# Fitting a nanobody to UPF0248 protein B7L68_05985

The target is UPF0248 protein B7L68_05985 from Thermoproteus: MGHTPRSSGRSSARGRLLRPDAGTSVNPIRGILNKLRWTGQRGSIVYVNRGSPGDLAEISTEELAEIGHGGFTTKSGAYIPYHRVVEIRDGEGKVLLKRRR

The starting nanobody, numbered sequentially along its chain, is: QVKLEESGGGLVQAGGSLRLSCAASERTFNYQAMAWFRQAPGAEREFVAVIFRLSGRTYYADSVKGRFTISRDNAKVTVYLQMNNLKREDTAVYFCAVLAKVGSVGSPESYDYWGQGTQVTVSS

Backbone model:
Amino acid sequence: MGHTPRSSGRSSARGRLLRPDAGTSVNPIRGILNKLRWTGQRGSIVYVNRGSPGDLAEISTEELAEIGHGGFTTKSGAYIPYHRVVEIRDGEGKVLLKRRR
Amino acid sequence: QVKLEESGGGLVQAGGSLRLSCAASERTFNYQAMAWFRQAPGAEREFVAVIFRLSGRTYYADSVKGRFTISRDNAKVTVYLQMNNLKREDTAVYFCAVLAKVGSVGSPESYDYWGQGTQVTVSS
């Protein structure tokens, strides 16, 4: 181990109430996508593809390449900012995220 | 390779209903979405409704929202369009289309397979 992780007693900060995970992630979509990929789960992402409001696309999470800070890339090379994401579902169809347009 | 066959069109009075069907010749082909488009005489082909394969999520053109419902039969590669409260402006040839690759669902250019169309005529 980890030797003594701290030189003297633990700070009382561990006892403070913190929001679970909300304060450690810049965008909750990033966390959702990383969890799906690392757990081997398939899912789907629906997003606004172009400037038209009705112009949507859907990809399987299997098409994710890089899951970045402000968006993700696809294996075809497209970059999708998180603010374009409308909905994410897992492989059983459960809604993991849904946004109002 | 994939053939799409529409049915269910016809003549109907304004305020009436019709249900369109579209069956694909291949049961197991890979696709991203199935959609309905329509084309009135002298007009461009316009998006009506789409259903995504993976999520089952649906989207509609504003002109038909609340009146039309797209659905599918998972056991068959078949999509339906239930058209209620039909208006004269809904008169058009209705086309079924399949999006085989990821692309914008509202753009006819994105679709790889098209049916031959079925006529819907709404009389006043």
């Amino acid at each position: 181990m980890g030797h003594t992780p701290r030189s003297s007693g633990r700070s009382s900060a561990r006892g403070r109430l913190l929001r679970p995970d909300a304060g450690t992630s810049v965008n909750p979509i990033r966390g959702i996508l990383n969890k799906l990929r690392w757990t081997g789960q398939r899912g789907s992402i629906v997003y606004v593809n172009r400037g038209s409001p009705g112009d949507l696309a859907e990809i399987s999470t299997e098409e994710l390449a890089e899951i970045g800070h402000g968006g993700f890339t696809t294996k075809s090379g497209a970059y999708i900012p998180y603010h374009r994401v409308v909905e994410i579902r897992d492989g059983e169809g459960k809604v993991l995220l849904k946004r109002r347009r | 390779q994939v053939k799409l066959e529409e049915s269910g069109g016809g003549l109907v009075q304004a305020g009436g209903s019709l249900r369109l069907s579209c069956a694909a010749s291949e049961r197991t082909f890979n696709y991203q979405a199935m959609a309905w488009f329509r084309q009135a005489p002298g007009a461009e082909r316009e998006f009506v409704a789409v259903i995504f394969r993976l999520s089952g999520r649906t989207y509609y053109a504003d002109s038909v929202k609340g009146r039309f419902t797209i659905s599918r039969d998972n056991a068959k590669v078949t999509v339906y369009l239930q058209m209620n409260n039909l208006k004269r402006e809904d008169t058009a040839v209705y086309f079924c289309a399949v999006l085989a690759k990821v692309g914008s669902v509202g753009s006819p250019e994105s679709y790889d397979y098209w049916g031959q169309g079925t006529q819907v005529t709404v009389s006043s």

All structures and binding effects described here are computed predictions, and none has been measured.

## CDR3 and neighbouring CDR1

What does V102A do to CDR3, where the binder's valine rests against I59 on a target strand? The substitution is expected to hurt, and V102 stays. The candidate has no reliable bound structure, but alanine is plausibly too short to keep the hydrophobic contact with I59.

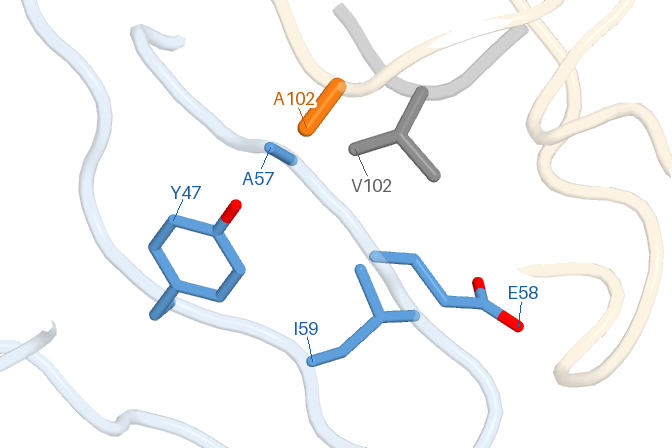
V102A is shown with target Y47, A57, E58 and I59, with the old side chain in gray, the new one in orange and target residues in blue. Throughout, dashed lines are the polar contacts of just the one model drawn; the text follows the consensus of the predictions, so the two can differ.

How does Q32Y fare in CDR1, where the glutamine only grazes target E58? Predicted binding is weaker, so the starting design remains the running best. The candidate's placement on the target is uncertain, which leaves no contacts to explain the loss.

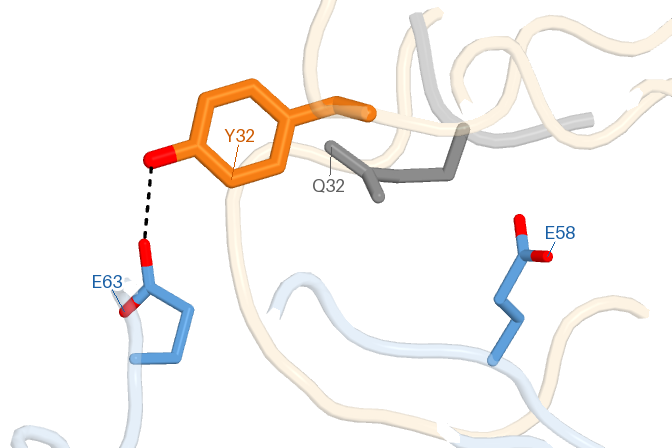
Q32Y is shown with target E58 and E63.

What happens with S104G, which removes a CDR3 side chain that hydrogen bonds to N49 in a target loop? The modelled interface improves, and the glycine is carried forward. G104 only brushes target N49, D55 and L56, but its neighbour V105 gains a backbone hydrogen bond to target D55. Glycine's flexibility may let CDR3 settle into a shape worth more than the serine's bond.

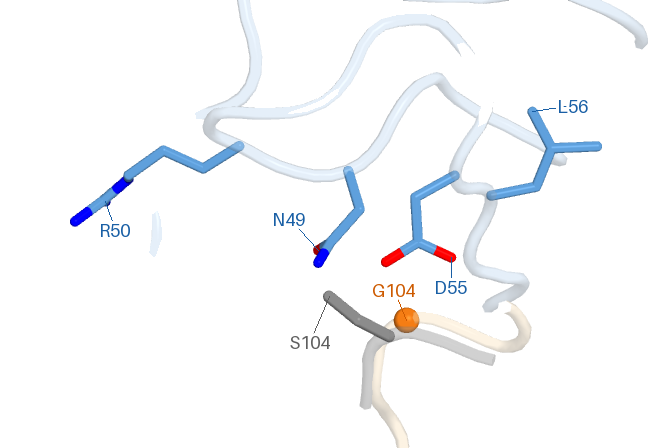
S104G appears beside target N49, R50, D55 and L56.

Next door, binder V105 lies against target L56 and makes backbone hydrogen bonds to L56 and D55. What follows from V105N, similar in size but polar? The candidate is predicted to bind much more weakly, and valine is kept. No dependable pose emerges, though an amide is probably a poor partner for the hydrocarbon side chain of L56.

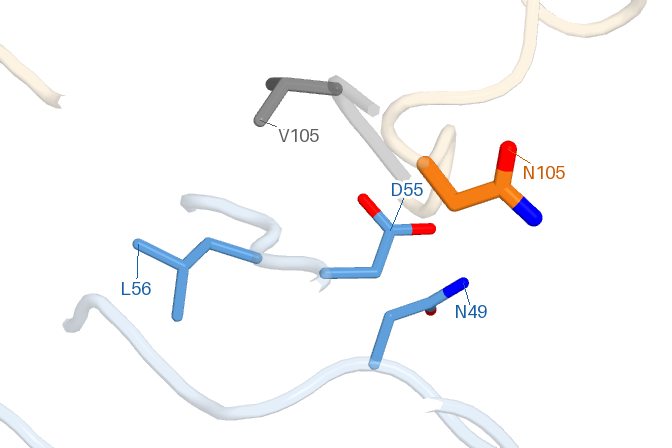
V105N is laid onto the earlier design's pose, with target N49, D55 and L56.

## CDR2 and CDR3 along the target's strands

In CDR2, S55 hydrogen bonds to target E58 through both its backbone and its hydroxyl. How does S55G change things? Predicted binding is sharply reduced, and serine stays. The complex cannot be modelled with confidence, but glycine has no hydroxyl to offer the E58 carboxylate, and that is a likely cost.

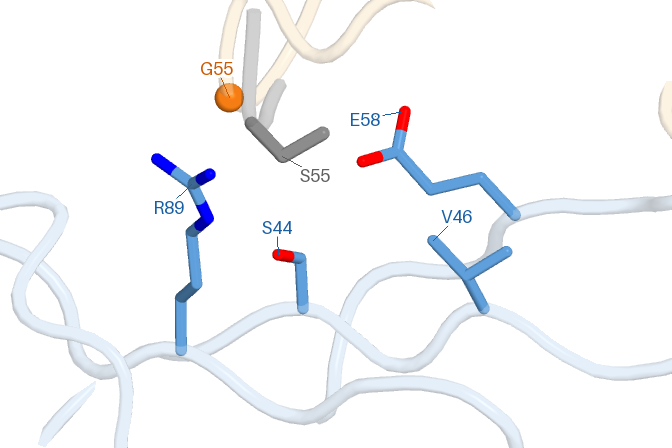
S55G is shown with target S44, V46, E58 and R89.

What about G103Y, which adds a large ring where CDR3 lightly touches target L56 and A57? The substitution is expected to hurt badly and is dropped. Without a trustworthy pose the cause is open: the ring may not fit, or the loop may need backbone angles that glycine adopts most easily.

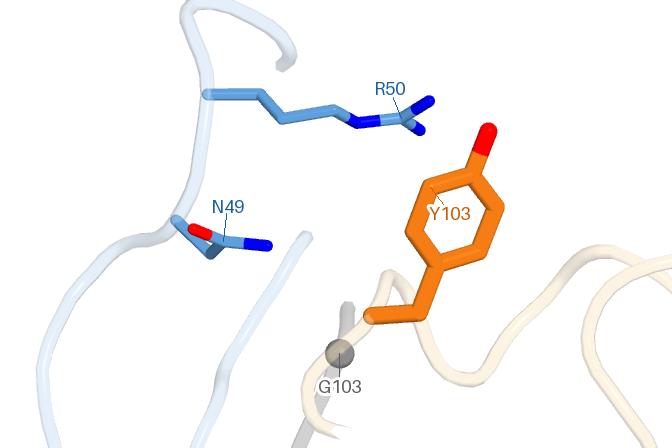
G103Y appears with target N49 and R50.

Binder Y59, in CDR2, leans on target L56. What is the effect of Y59H, a smaller and more polar ring? Predicted binding is much stronger, and this candidate becomes the running best. H59 keeps the L56 contact and adds a hydrogen bond to the backbone of target G54, while binder R57 gains contact with target V46. Histidine seems to suit this meeting of strand and loop, offering a flat face to the leucine and a ring nitrogen to the backbone.

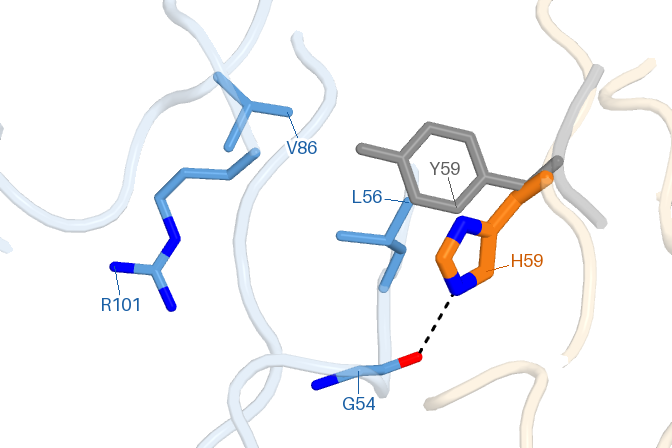
Y59H is shown with target G54, L56, V86 and R101.

Does A100N matter, at a CDR3 position with no lasting contact with the target? Predicted binding is essentially unchanged, and the running best keeps alanine. Asparagine finds no steady partner either, which probably explains the indifference.

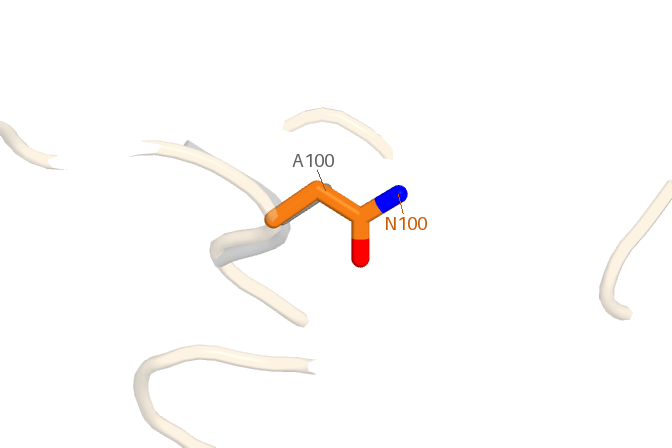
A100N is shown with no target residue near enough to draw.

What does S55K bring, replacing the serine bonded to target E58 with a long, positively charged side chain? The candidate is predicted to bind far more weakly and is set aside. Its bound arrangement is unresolved. Lysine complements glutamate in charge, but it may be too long to reproduce serine's close hydrogen bond.

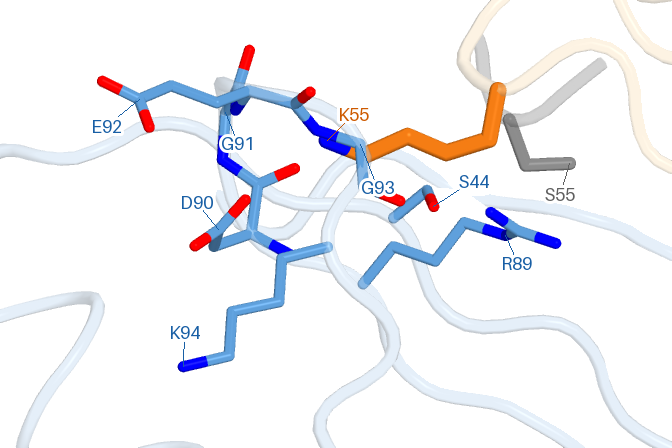
S55K is laid onto the earlier design's pose, with target residues including S44, R89, D90 and E92.

Binder R57, also in CDR2, contacts target V46 and forms a salt bridge with E87. How does R57Y compare? The substitution is expected to help, and it joins the running best. The salt bridge is gone, but Y57 lies against target V46, L56, V86 and E87. Covering this largely hydrophobic patch with a ring probably outweighs the charge pair, since surface salt bridges must compete with water.

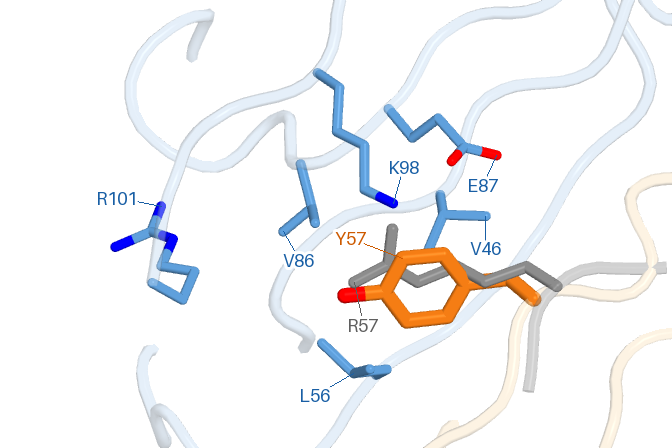
R57Y appears with target V46, L56, V86, E87, K98 and R101.

## The target's G54 loop and the strand around E58

In CDR3, G106 makes a backbone hydrogen bond to target D55. What happens when G106L gives it a side chain? Predicted binding is improved, and leucine is carried forward. L106 keeps the backbone bond and nestles against target G54 and D55, although binder H59 loses its hydrogen bond to G54. The added coverage of the target loop apparently more than repays that loss.

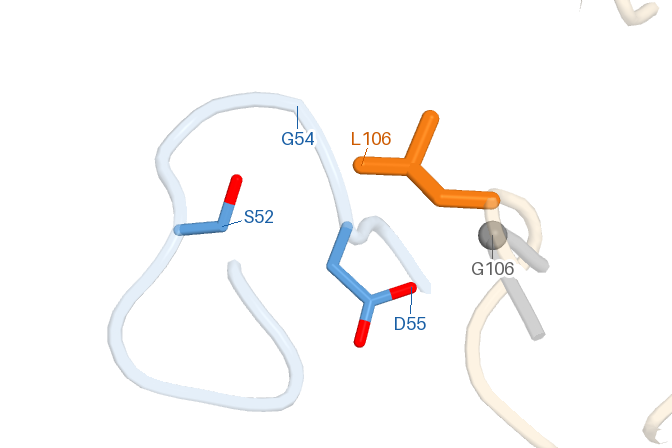
G106L is shown with target S52, G54 and D55.

How does S55I fare, trading the hydroxyl that bonds to target E58 for a branched hydrocarbon? The modelled interface deteriorates greatly, so serine remains. I55 touches target S44, V46, E87 and R89 and makes backbone hydrogen bonds to E58 and R89. However, the side-chain bond to E58 disappears, and binder H59 and L106 lose contact with target G54. The extra bulk may shift the binder, so that local gains come with losses elsewhere.

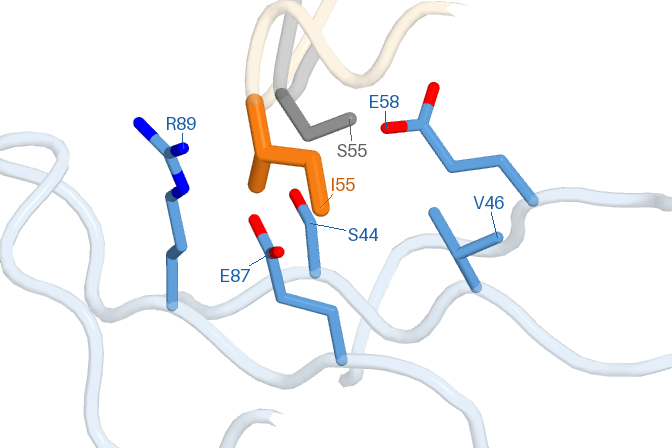
S55I appears among target S44, V46, E58, E87 and R89.

What does G104P do, putting a rigid residue where the binder's glycine skims target N49, D55 and L56? Predicted binding is reduced, and glycine stays. P104 still grazes N49 and D55, but binder V105 loses its backbone pairing with target L56, and binder F52 loses contact with target V46. Together with the serine comparison, this suggests that position 104 benefits from backbone freedom, which helps its neighbour line up on the target.

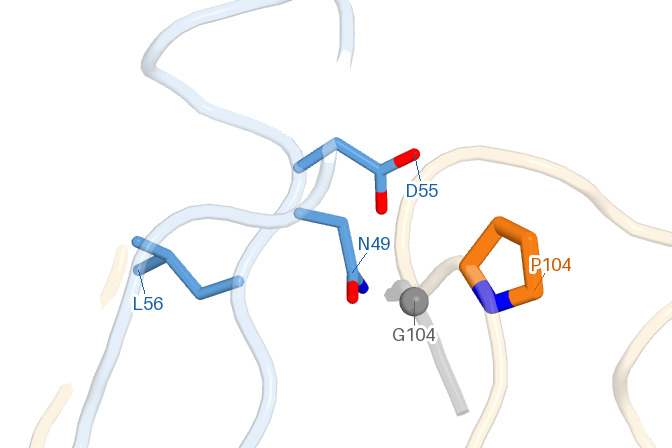
G104P is shown with target N49, D55 and L56.

And S55N, which replaces the binder serine at target E58 with a somewhat larger hydrogen-bonding side chain? Predicted binding is far weaker, and the candidate is discarded. N55 hydrogen bonds to target S44 and R89, rests against V46 and R89, and makes backbone bonds to E58 and R89. Yet its side chain does not bond to E58, and binder H59 and L106 again lose their contact with target G54. Serine's short reach to E58 is plausibly what glycine, lysine, isoleucine and asparagine all fail to replace.

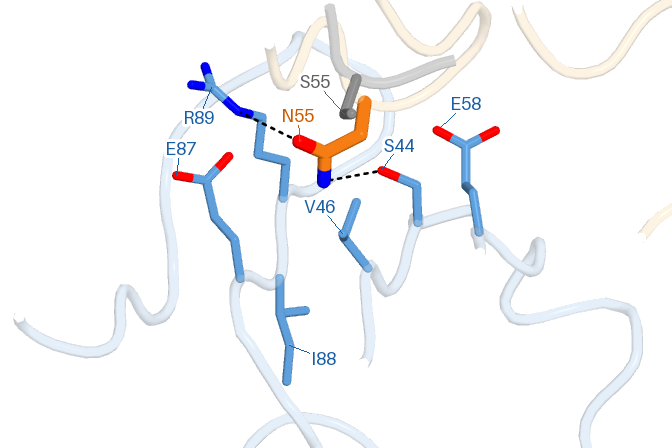
N55 of the S55N candidate appears with target S44, V46, E58, E87 and R89.

Binder L54, in CDR2, sits against target S44, E58 and S60, with a backbone hydrogen bond to E58. What comes of L54H? The substitution is expected to hurt considerably, and leucine is retained. H54 preserves the interactions with E58 but loses those with S44 and S60. A flat, polar ring probably fills the space by those serines less well than a branched leucine.

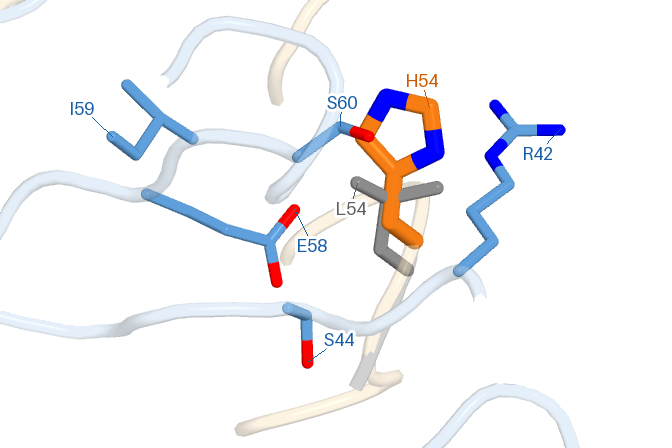
L54H is shown with target R42, S44, E58, I59 and S60.

Binder L106 covers target G54 and D55 and bonds to D55 through its backbone. What changes with the polar substitution L106Q? The candidate is predicted to bind more weakly, so the running best keeps leucine. Q106 still touches G54 and gains a hydrogen bond to its backbone, but gives up both the packing and the bond at D55. Reaching for the new partner may draw the residue away from a more useful one.

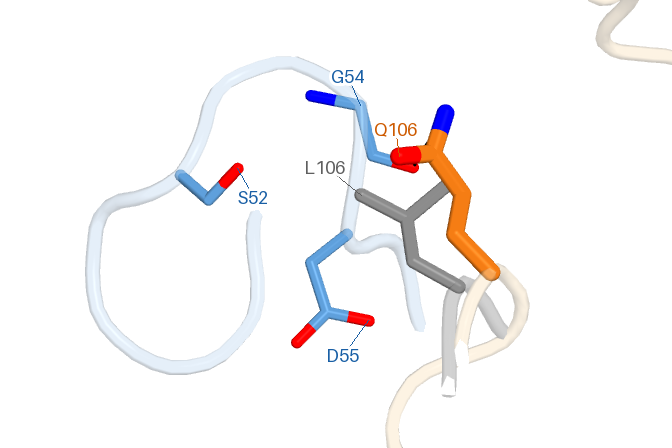
L106Q appears beside target S52, G54 and D55.

## The interface as a whole

The best design overall carries R57Y, Y59H, S104G and G106L. It is predicted to bind much more tightly than the starting nanobody, and its interface is modelled with confidence.

Its sequence is: QVKLEESGGGLVQAGGSLRLSCAASERTFNYQAMAWFRQAPGAEREFVAVIFRLSGYTHYADSVKGRFTISRDNAKVTVYLQMNNLKREDTAVYFCAVLAKVGGVLSPESYDYWGQGTQVTVSS

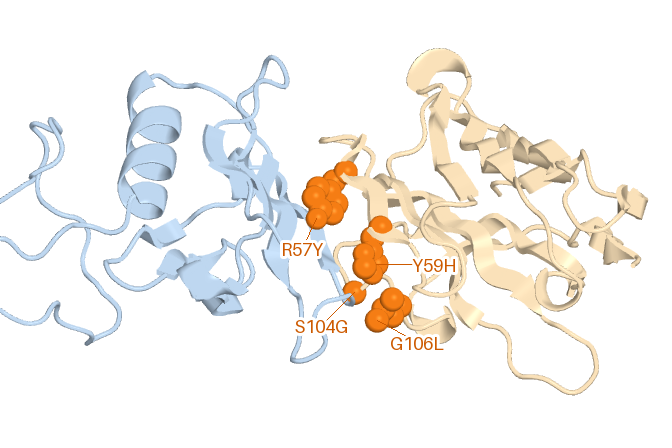
The final complex shows the target in pale blue and the binder in pale orange, with side chains that differ from the start as orange spheres.

The predictions favor a binder that follows the target from G54 to S60, holding it with backbone hydrogen bonds and close side-chain packing. In CDR2, L54 and S55 bond to target E58. Leucine's branched shape suits position 54, and position 55 appears to need serine's small hydroxyl side chain. Rings suit the hydrophobic surface around target V46 and L56: binder F52, which was never varied, and Y57 cover both, while H59 spans L56 and G54.

In CDR3, the predictions favor hydrophobic side chains, with V102 against target I59, V105 against L56, and L106 over G54 and D55. Glycine is preferred at binder positions 103 and 104, probably because it lets the following backbone meet target D55 and L56.

They argue against shrinking binder V102, making positions 54, 105 or 106 polar, placing tyrosine at 32 or 103, stiffening 104, or replacing S55. Against this target, a new contact tends to be favored only when the existing hydrogen bonds to D55, L56 and E58 survive it.